# Designing a minibinder against a DUF4258 domain

The site on this DUF4258 domain-containing protein, from Candidatus Lindowbacteria bacterium RIFCSPLOWO2_12_FULL_62_27, posed a problem of mixed chemistry. Its strands and helices displayed aromatic and aliphatic side chains among charged ones, so a binder had to cover nonpolar surface without burying charges that lacked partners.

Target sequence: MTIIITRNAAMHILKHAVSTQEIRQAERDPVRVIARSRAAFNIVYARTHAGRLLVIVIERRPAGQFLITARDMAPWEKRFYRKKRKTRREDETD

Starting binder, 63 residues: MTEEEREEGRRLIREADEAIERGGKAAVEAMNKVYAFMGFPPVDDPAIRAGRRSPFAEWVRKQ

Predicted complex (target, then binder):
């Protein structure tokens, strides 16, 4: 998955102290969780290399998947991600 | 999805960003609107989860 990051989106997530590097790390998180909706938006739950837990919201457009926002996970989001992450860790033993 | 629906989604997401900074019930309420817009069940927050049934928490347990 490749997230398109506009300059405006990059500046927006700086309000939450999230860098574009952290978005790229989250894209490559082997245990990232993607909540795909029937609407044009997906929620991505992922960890950065430093262990920071992010919620990333993207909009699916004809030109690709565009970053809308990113921030730290709220407590219920961390619980959801950690539960789903346990099942994905089995892929890492290979 | 219409552009009108896309604009509504973006608005709800922006509201949730601001509410998350405040935390607590405001954060849960704003995110539940985003979840509803996306077709996901709502979630309880820790402050109100006692004695409440949460469709989102049940959905999470089944995943």

All complexes described here were computer models, and the binding outcomes were predicted from them rather than measured. Each trial mutated the baseline, meaning the best design up to that point, and was compared with it. All mutations were in the binder.

## The first helix and the target's strands

Trial 1 combined Arg6Phe and Phe40Val, and predicted binding was greatly reduced. Binder Arg6 had formed a salt bridge with target Glu59 and a hydrogen bond to the Arg60 backbone, while binder Phe40 had covered target Ala35, Arg36, Ser37 and Ile43. The variant could not be placed reliably, and neither mutation could be blamed alone.

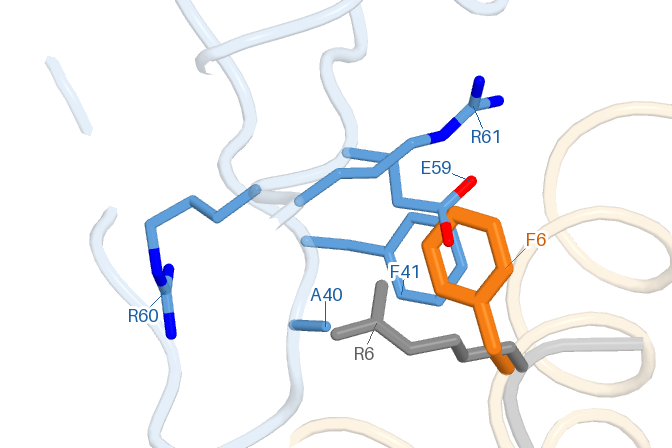
Arg6Phe, overlaid on the baseline pose near target Glu59 and Arg60, with the old side chain gray, the new one orange and target residues blue. These views use one predicted model apiece and draw its polar contacts as dashes; only those that persist from model to model count as bonds in the text.

In trial 2, Gly9Ser with Ile13Phe was predicted to weaken binding severely. Binder Ile13 had nestled among target Phe41, Val57 and Ile68, and binder Gly9 had grazed that same phenylalanine. Both replacements added bulk, so crowding was plausible, but no dependable model emerged to show it.

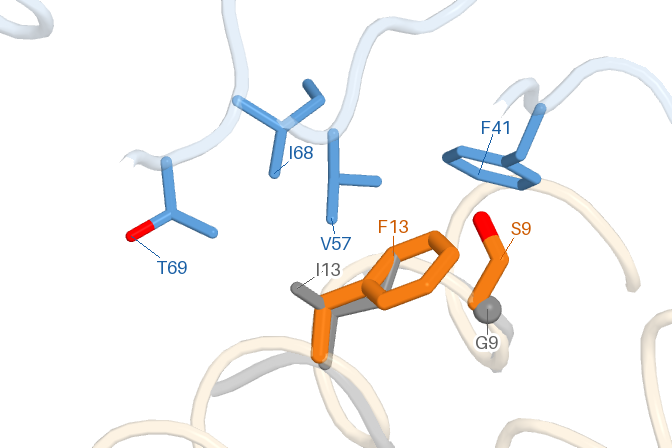
Ile13Phe and Gly9Ser, overlaid on the baseline pose beside target Phe41, Val57 and Ile68.

Trial 3 introduced Met1Thr, Arg14Phe, Pro42Leu and Arg53Lys, and predicted binding improved. Binder Arg14 had lacked a stable partner, whereas Phe14 lay against target His12 and Ile68, the latter no longer held by binder Ile13. Thr1 kept only a trace of the methionine's contact with target Ala39 and Ala40, and binder positions 42 and 53 remained unengaged. The new aromatic packing seemed the likeliest cause, though it was not isolated. All four mutations entered the baseline.

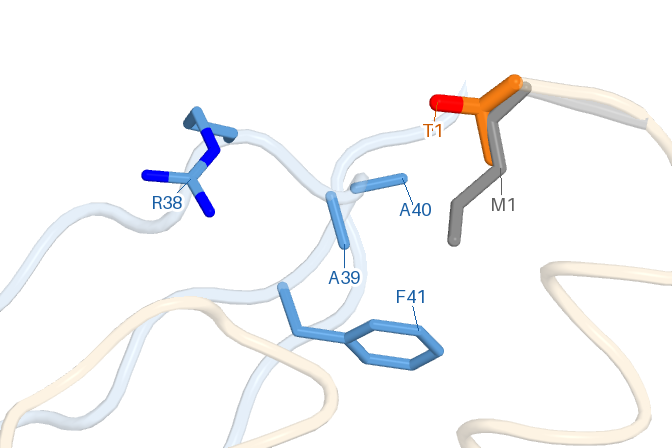
Met1Thr beside target Arg38, Ala39 and Ala40.

## The second helix and the surface around target Phe41

Tyr35Arg, in trial 4, sharply reduced predicted binding. The binder's tyrosine had rested on target Ile43 and hydrogen-bonded to target Trp76. Arginine lay against the tryptophan but preserved neither interaction. The binder also shifted, losing the salt bridge from its Asp17 to target Arg71. A flexible cation apparently could not replace a ring that offered both a nonpolar face and a well-placed hydroxyl.

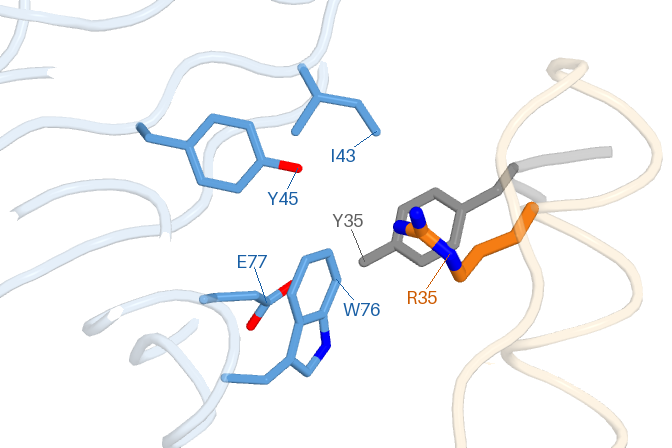
Tyr35Arg among target Ile43, Tyr45, Trp76 and Glu77.

Trial 5 paired Val28Glu with Phe37Trp and was predicted to weaken binding. Both positions kept their target partners, Trp76 for residue 28 and Ala39 and Phe41 for residue 37. Elsewhere, contacts appeared with target Arg79 and Phe80, but binder Tyr35 left target Ile43. Either a carboxylate against the target's indole or an oversized ring at position 37 could have been responsible.

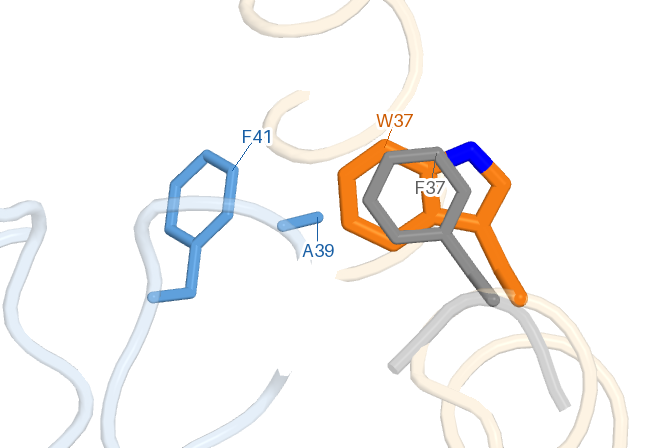
Phe37Trp next to target Ala39 and Phe41.

With Tyr35Ile, Met38Ile, Phe40Arg and Val43Ile in trial 6, predicted binding was greatly reduced. Binder Tyr35, Met38 and Phe40 had converged on target Ile43, and binder Val43 had met target Trp76. No trustworthy arrangement was found for the variant. Removing two rings and adding a charge probably disrupted this nonpolar cluster, although the individual effects could not be separated.

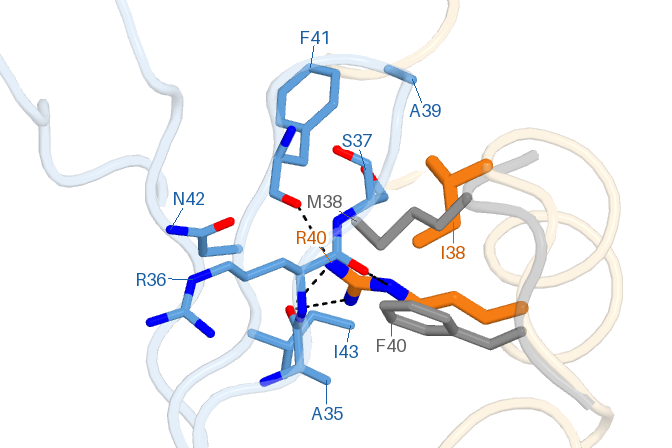
Met38Ile and Phe40Arg with target Ala35, Ser37, Phe41 and Ile43.

Trial 7, Gly9Met plus Phe14Ser, was predicted to weaken binding substantially. Serine gave up the ring's contacts with target His12 and Ile68, although binder Ile13 returned to the latter. Met9 reached target Phe41, but binder Phe37 lost that residue and binder Phe40 lost target Ile43. Both the missing ring and the intruding methionine may have contributed.

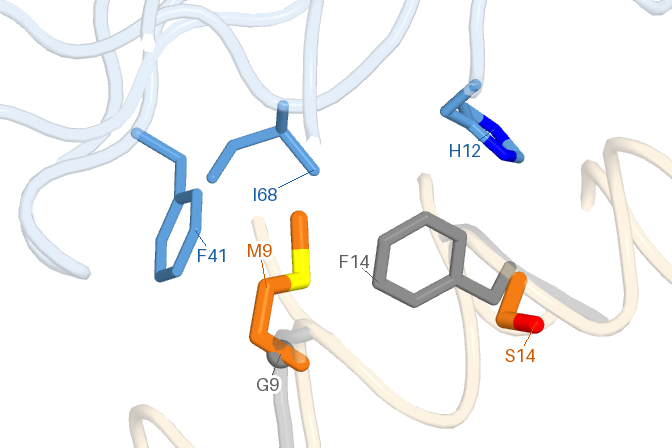
Phe14Ser and Gly9Met with target His12, Phe41 and Ile68.

Trial 8 tested Phe37Leu alone, which reduced predicted binding. Phenylalanine had sat against target Ala39 and Phe41, whereas leucine only skimmed them. Hydrophobicity was seemingly not enough here without the reach and flat face of a ring.

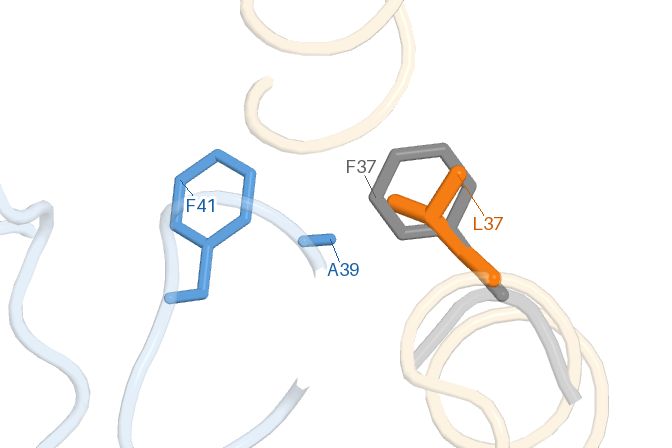
Phe37Leu beside target Ala39 and Phe41.

## The central loop and the surrounding helices

In trial 9, Phe40Asn was predicted to weaken binding. The small amide abandoned the patch formed by target Ala35, Arg36, Ser37 and Ile43 and merely brushed target Arg38. Binder Val43 also lost target Trp76. New contacts elsewhere did not compensate, suggesting that this stretch of sheet favored a broad nonpolar cover.

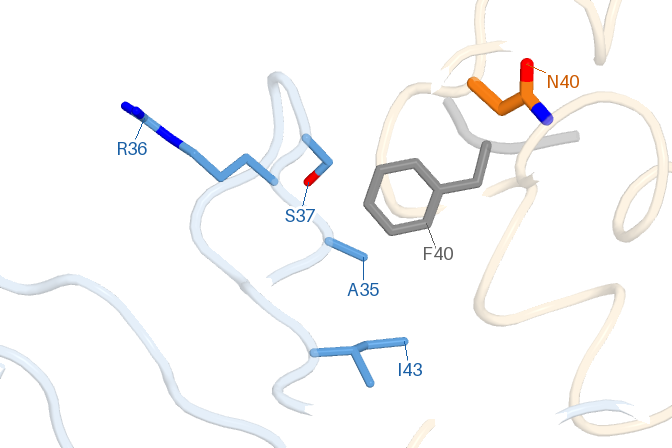
Phe40Asn with target Ala35, Arg36, Ser37 and Ile43.

Trial 10 made the mutation Val60Trp, and predicted binding improved. Valine, in the binder's fourth helix, had made no lasting contact. Tryptophan fitted among target Val33, Tyr45, Phe80, Tyr81 and Lys84, hydrogen-bonding to the Phe80 backbone while its own backbone bonded to Lys84. Its binder neighbors joined in, Trp59 meeting target Ala35 and the Arg61 backbone bonding to target Lys84. The large indole appeared to anchor this helix in an aromatic pocket, outweighing a lost hydrogen bond between binder Asp17 and target His12. This variant became the baseline.

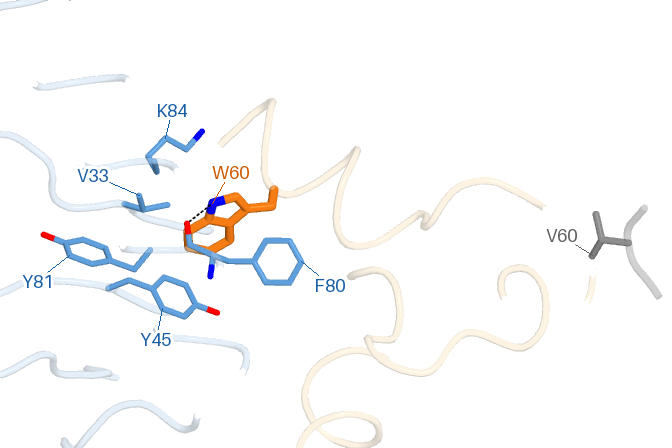
Val60Trp among target Val33, Tyr45, Phe80, Tyr81 and Lys84, with the old binder overlaid on the new pose.

Phe40Glu and Trp60Val together, in trial 11, greatly reduced predicted binding. Restoring valine emptied the aromatic pocket and released the neighboring contacts of binder Trp59 and Arg61. Glutamate made only glancing contact with target Ala35, Arg36 and Ser37, gaining no salt bridge from the nearby arginine. Given trials 9 and 10, both mutations probably carried a cost.

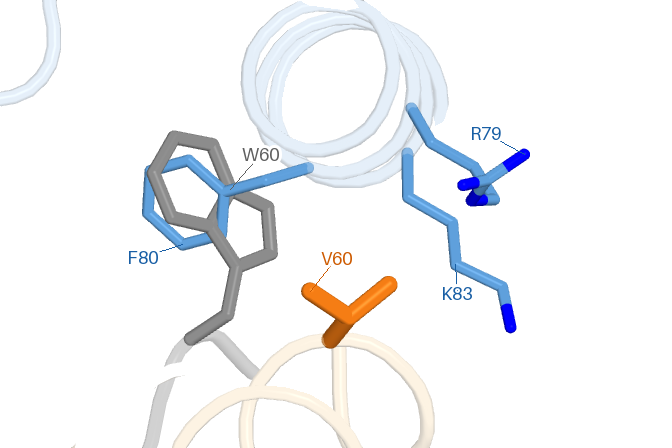
Trp60Val near target Arg79, Phe80 and Lys83, with the old binder overlaid on the new pose.

Trial 12, Val28Ala, was predicted to weaken binding. Alanine still touched target Trp76, as valine had, and no other contact disappeared, so the contacts did not explain the result. The shorter side chain may simply have buried less of the indole.

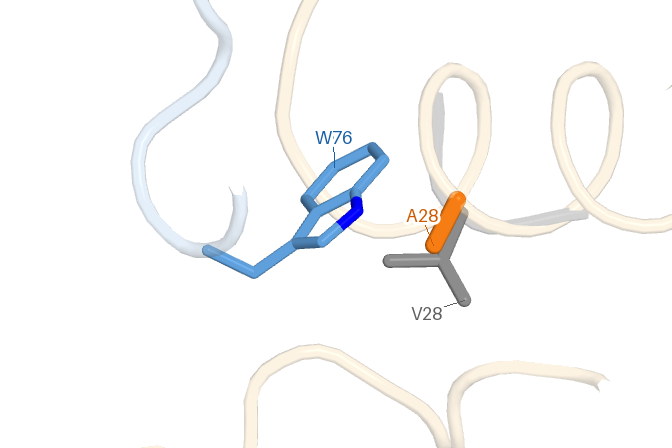
Val28Ala beside target Trp76.

## The N-terminal side and the outer positions

After Arg6Ile in trial 13, predicted binding was essentially unchanged. The salt bridge to target Glu59 and the hydrogen bond to the target's Arg60 backbone gave way to packing against target Ala40. Exposed polar interactions compete with water, which might explain why a modest nonpolar contact could substitute. This cast more suspicion on Phe40Val in trial 1, without showing that phenylalanine was tolerated at position 6. The baseline kept Arg6.

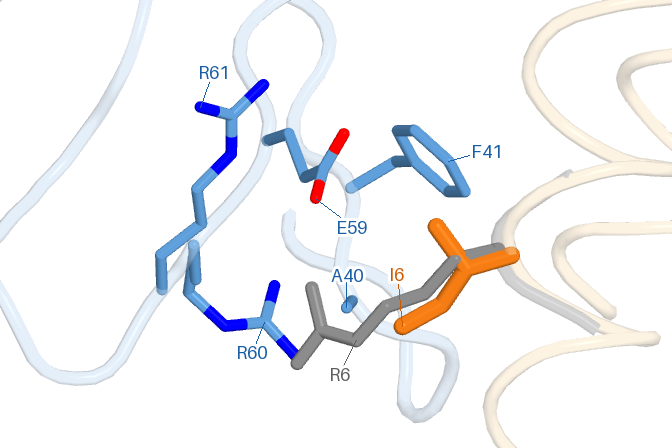
Arg6Ile near target Ala40, Glu59 and Arg60.

Trial 14 introduced Gly9Val, and predicted binding was reduced. Valine pressed on target Phe41, which glycine had scarcely reached, but binder Phe37 lost its hold on that ring. The same exchange had accompanied Met9 in trial 7. Glycine therefore seemed useful for the room it left, since a side chain here could gain one contact by displacing a better one.

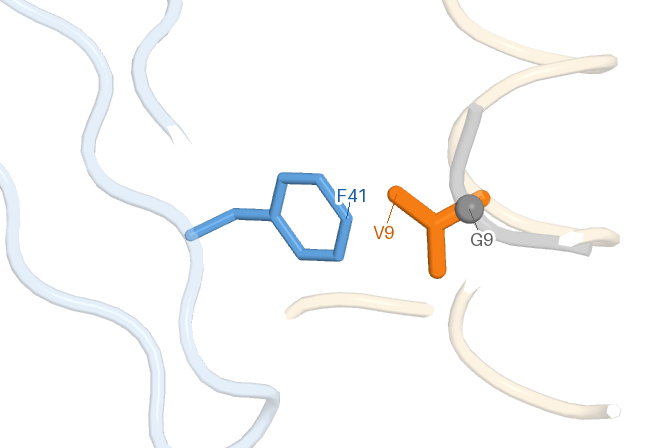
Gly9Val next to target Phe41.

Ile13Leu with Phe56Tyr, in trial 15, left predicted binding about unchanged. Leucine retained the isoleucine's target partners, Phe41 and Val57. Tyrosine kept target Phe80 and added target Trp76, while binder Tyr35 gained a hydrogen bond to target Glu77 and binder Trp60 lost its bond to the target's Phe80 backbone. Gains and losses may have balanced, and neither mutation was carried forward.

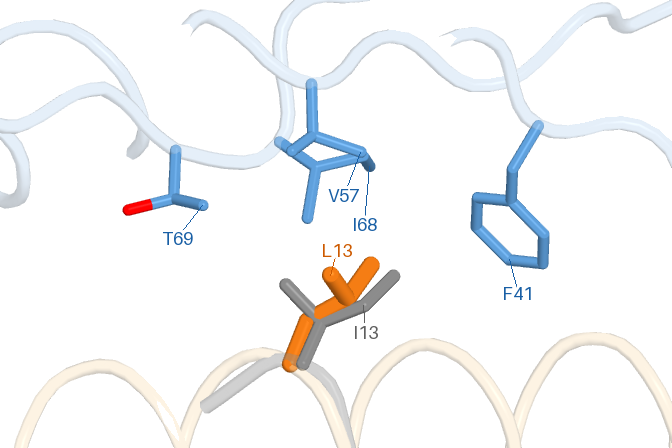
Ile13Leu with target Phe41, Val57 and Ile68.

Trial 16 combined Thr1Met and Asp45Leu and was predicted to strengthen binding. The restored methionine lay on target Ala39, where threonine had used target Ala40. In the binder's third helix, Asp45 had lacked a steady partner, and Leu45 only grazed target Trp76. However, nearby binder Ile48 now met target Phe80, and binder Asp17 regained its hydrogen bond to target His12. Removing a charge may have let the helix settle against the aromatic surface, but neither mutation was tested alone. Both were kept.

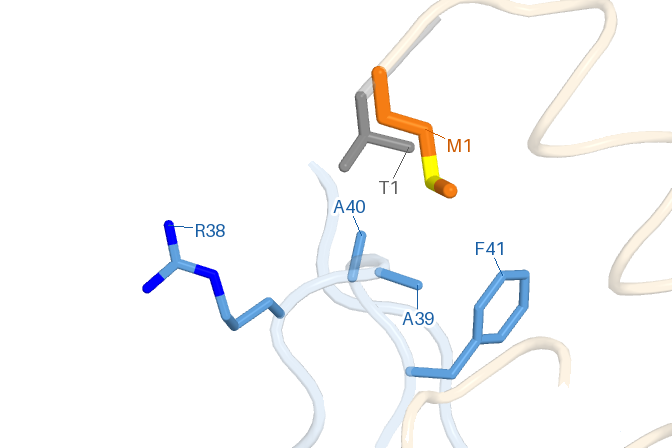
Thr1Met beside target Arg38, Ala39 and Ala40.

## The interface as a whole

The design from trial 16 was the best overall, with a confidently modeled interface and predicted binding greatly improved over the start. It carried Arg14Phe, Pro42Leu, Asp45Leu, Arg53Lys and Val60Trp.

Final sequence: MTEEEREEGRRLIFEADEAIERGGKAAVEAMNKVYAFMGFPLVDLPAIRAGRKSPFAEWWRKQ

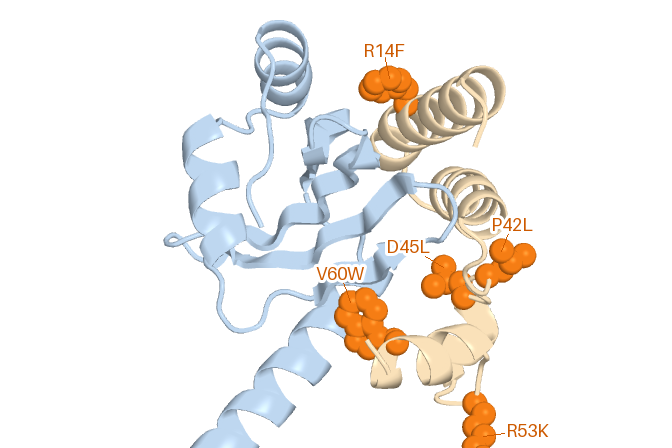
The final complex, with the target pale blue, the binder pale orange and side chains that differ from the start as orange spheres.

The predictions favored aromatic side chains spread across the target's nonpolar patches. Single mutations supported binder Trp60 in the pocket around target Tyr45, Phe80 and Tyr81, binder Tyr35 between target Ile43 and Trp76, binder Phe37 on target Phe41, and binder Phe40 over target Ala35 to Ser37. Binder Phe14 and Leu45 were favored only in combinations. Valine was preferred at binder position 28, against target Trp76, while position 6 accepted isoleucine and position 13 appeared to accept leucine. Binder Arg10 and Asp17 supplied salt bridges but were never varied.

The models argued against adding bulk at binder Gly9, trimming Val28 or Phe37, and replacing the rings at positions 35 and 40 with charged or small polar side chains.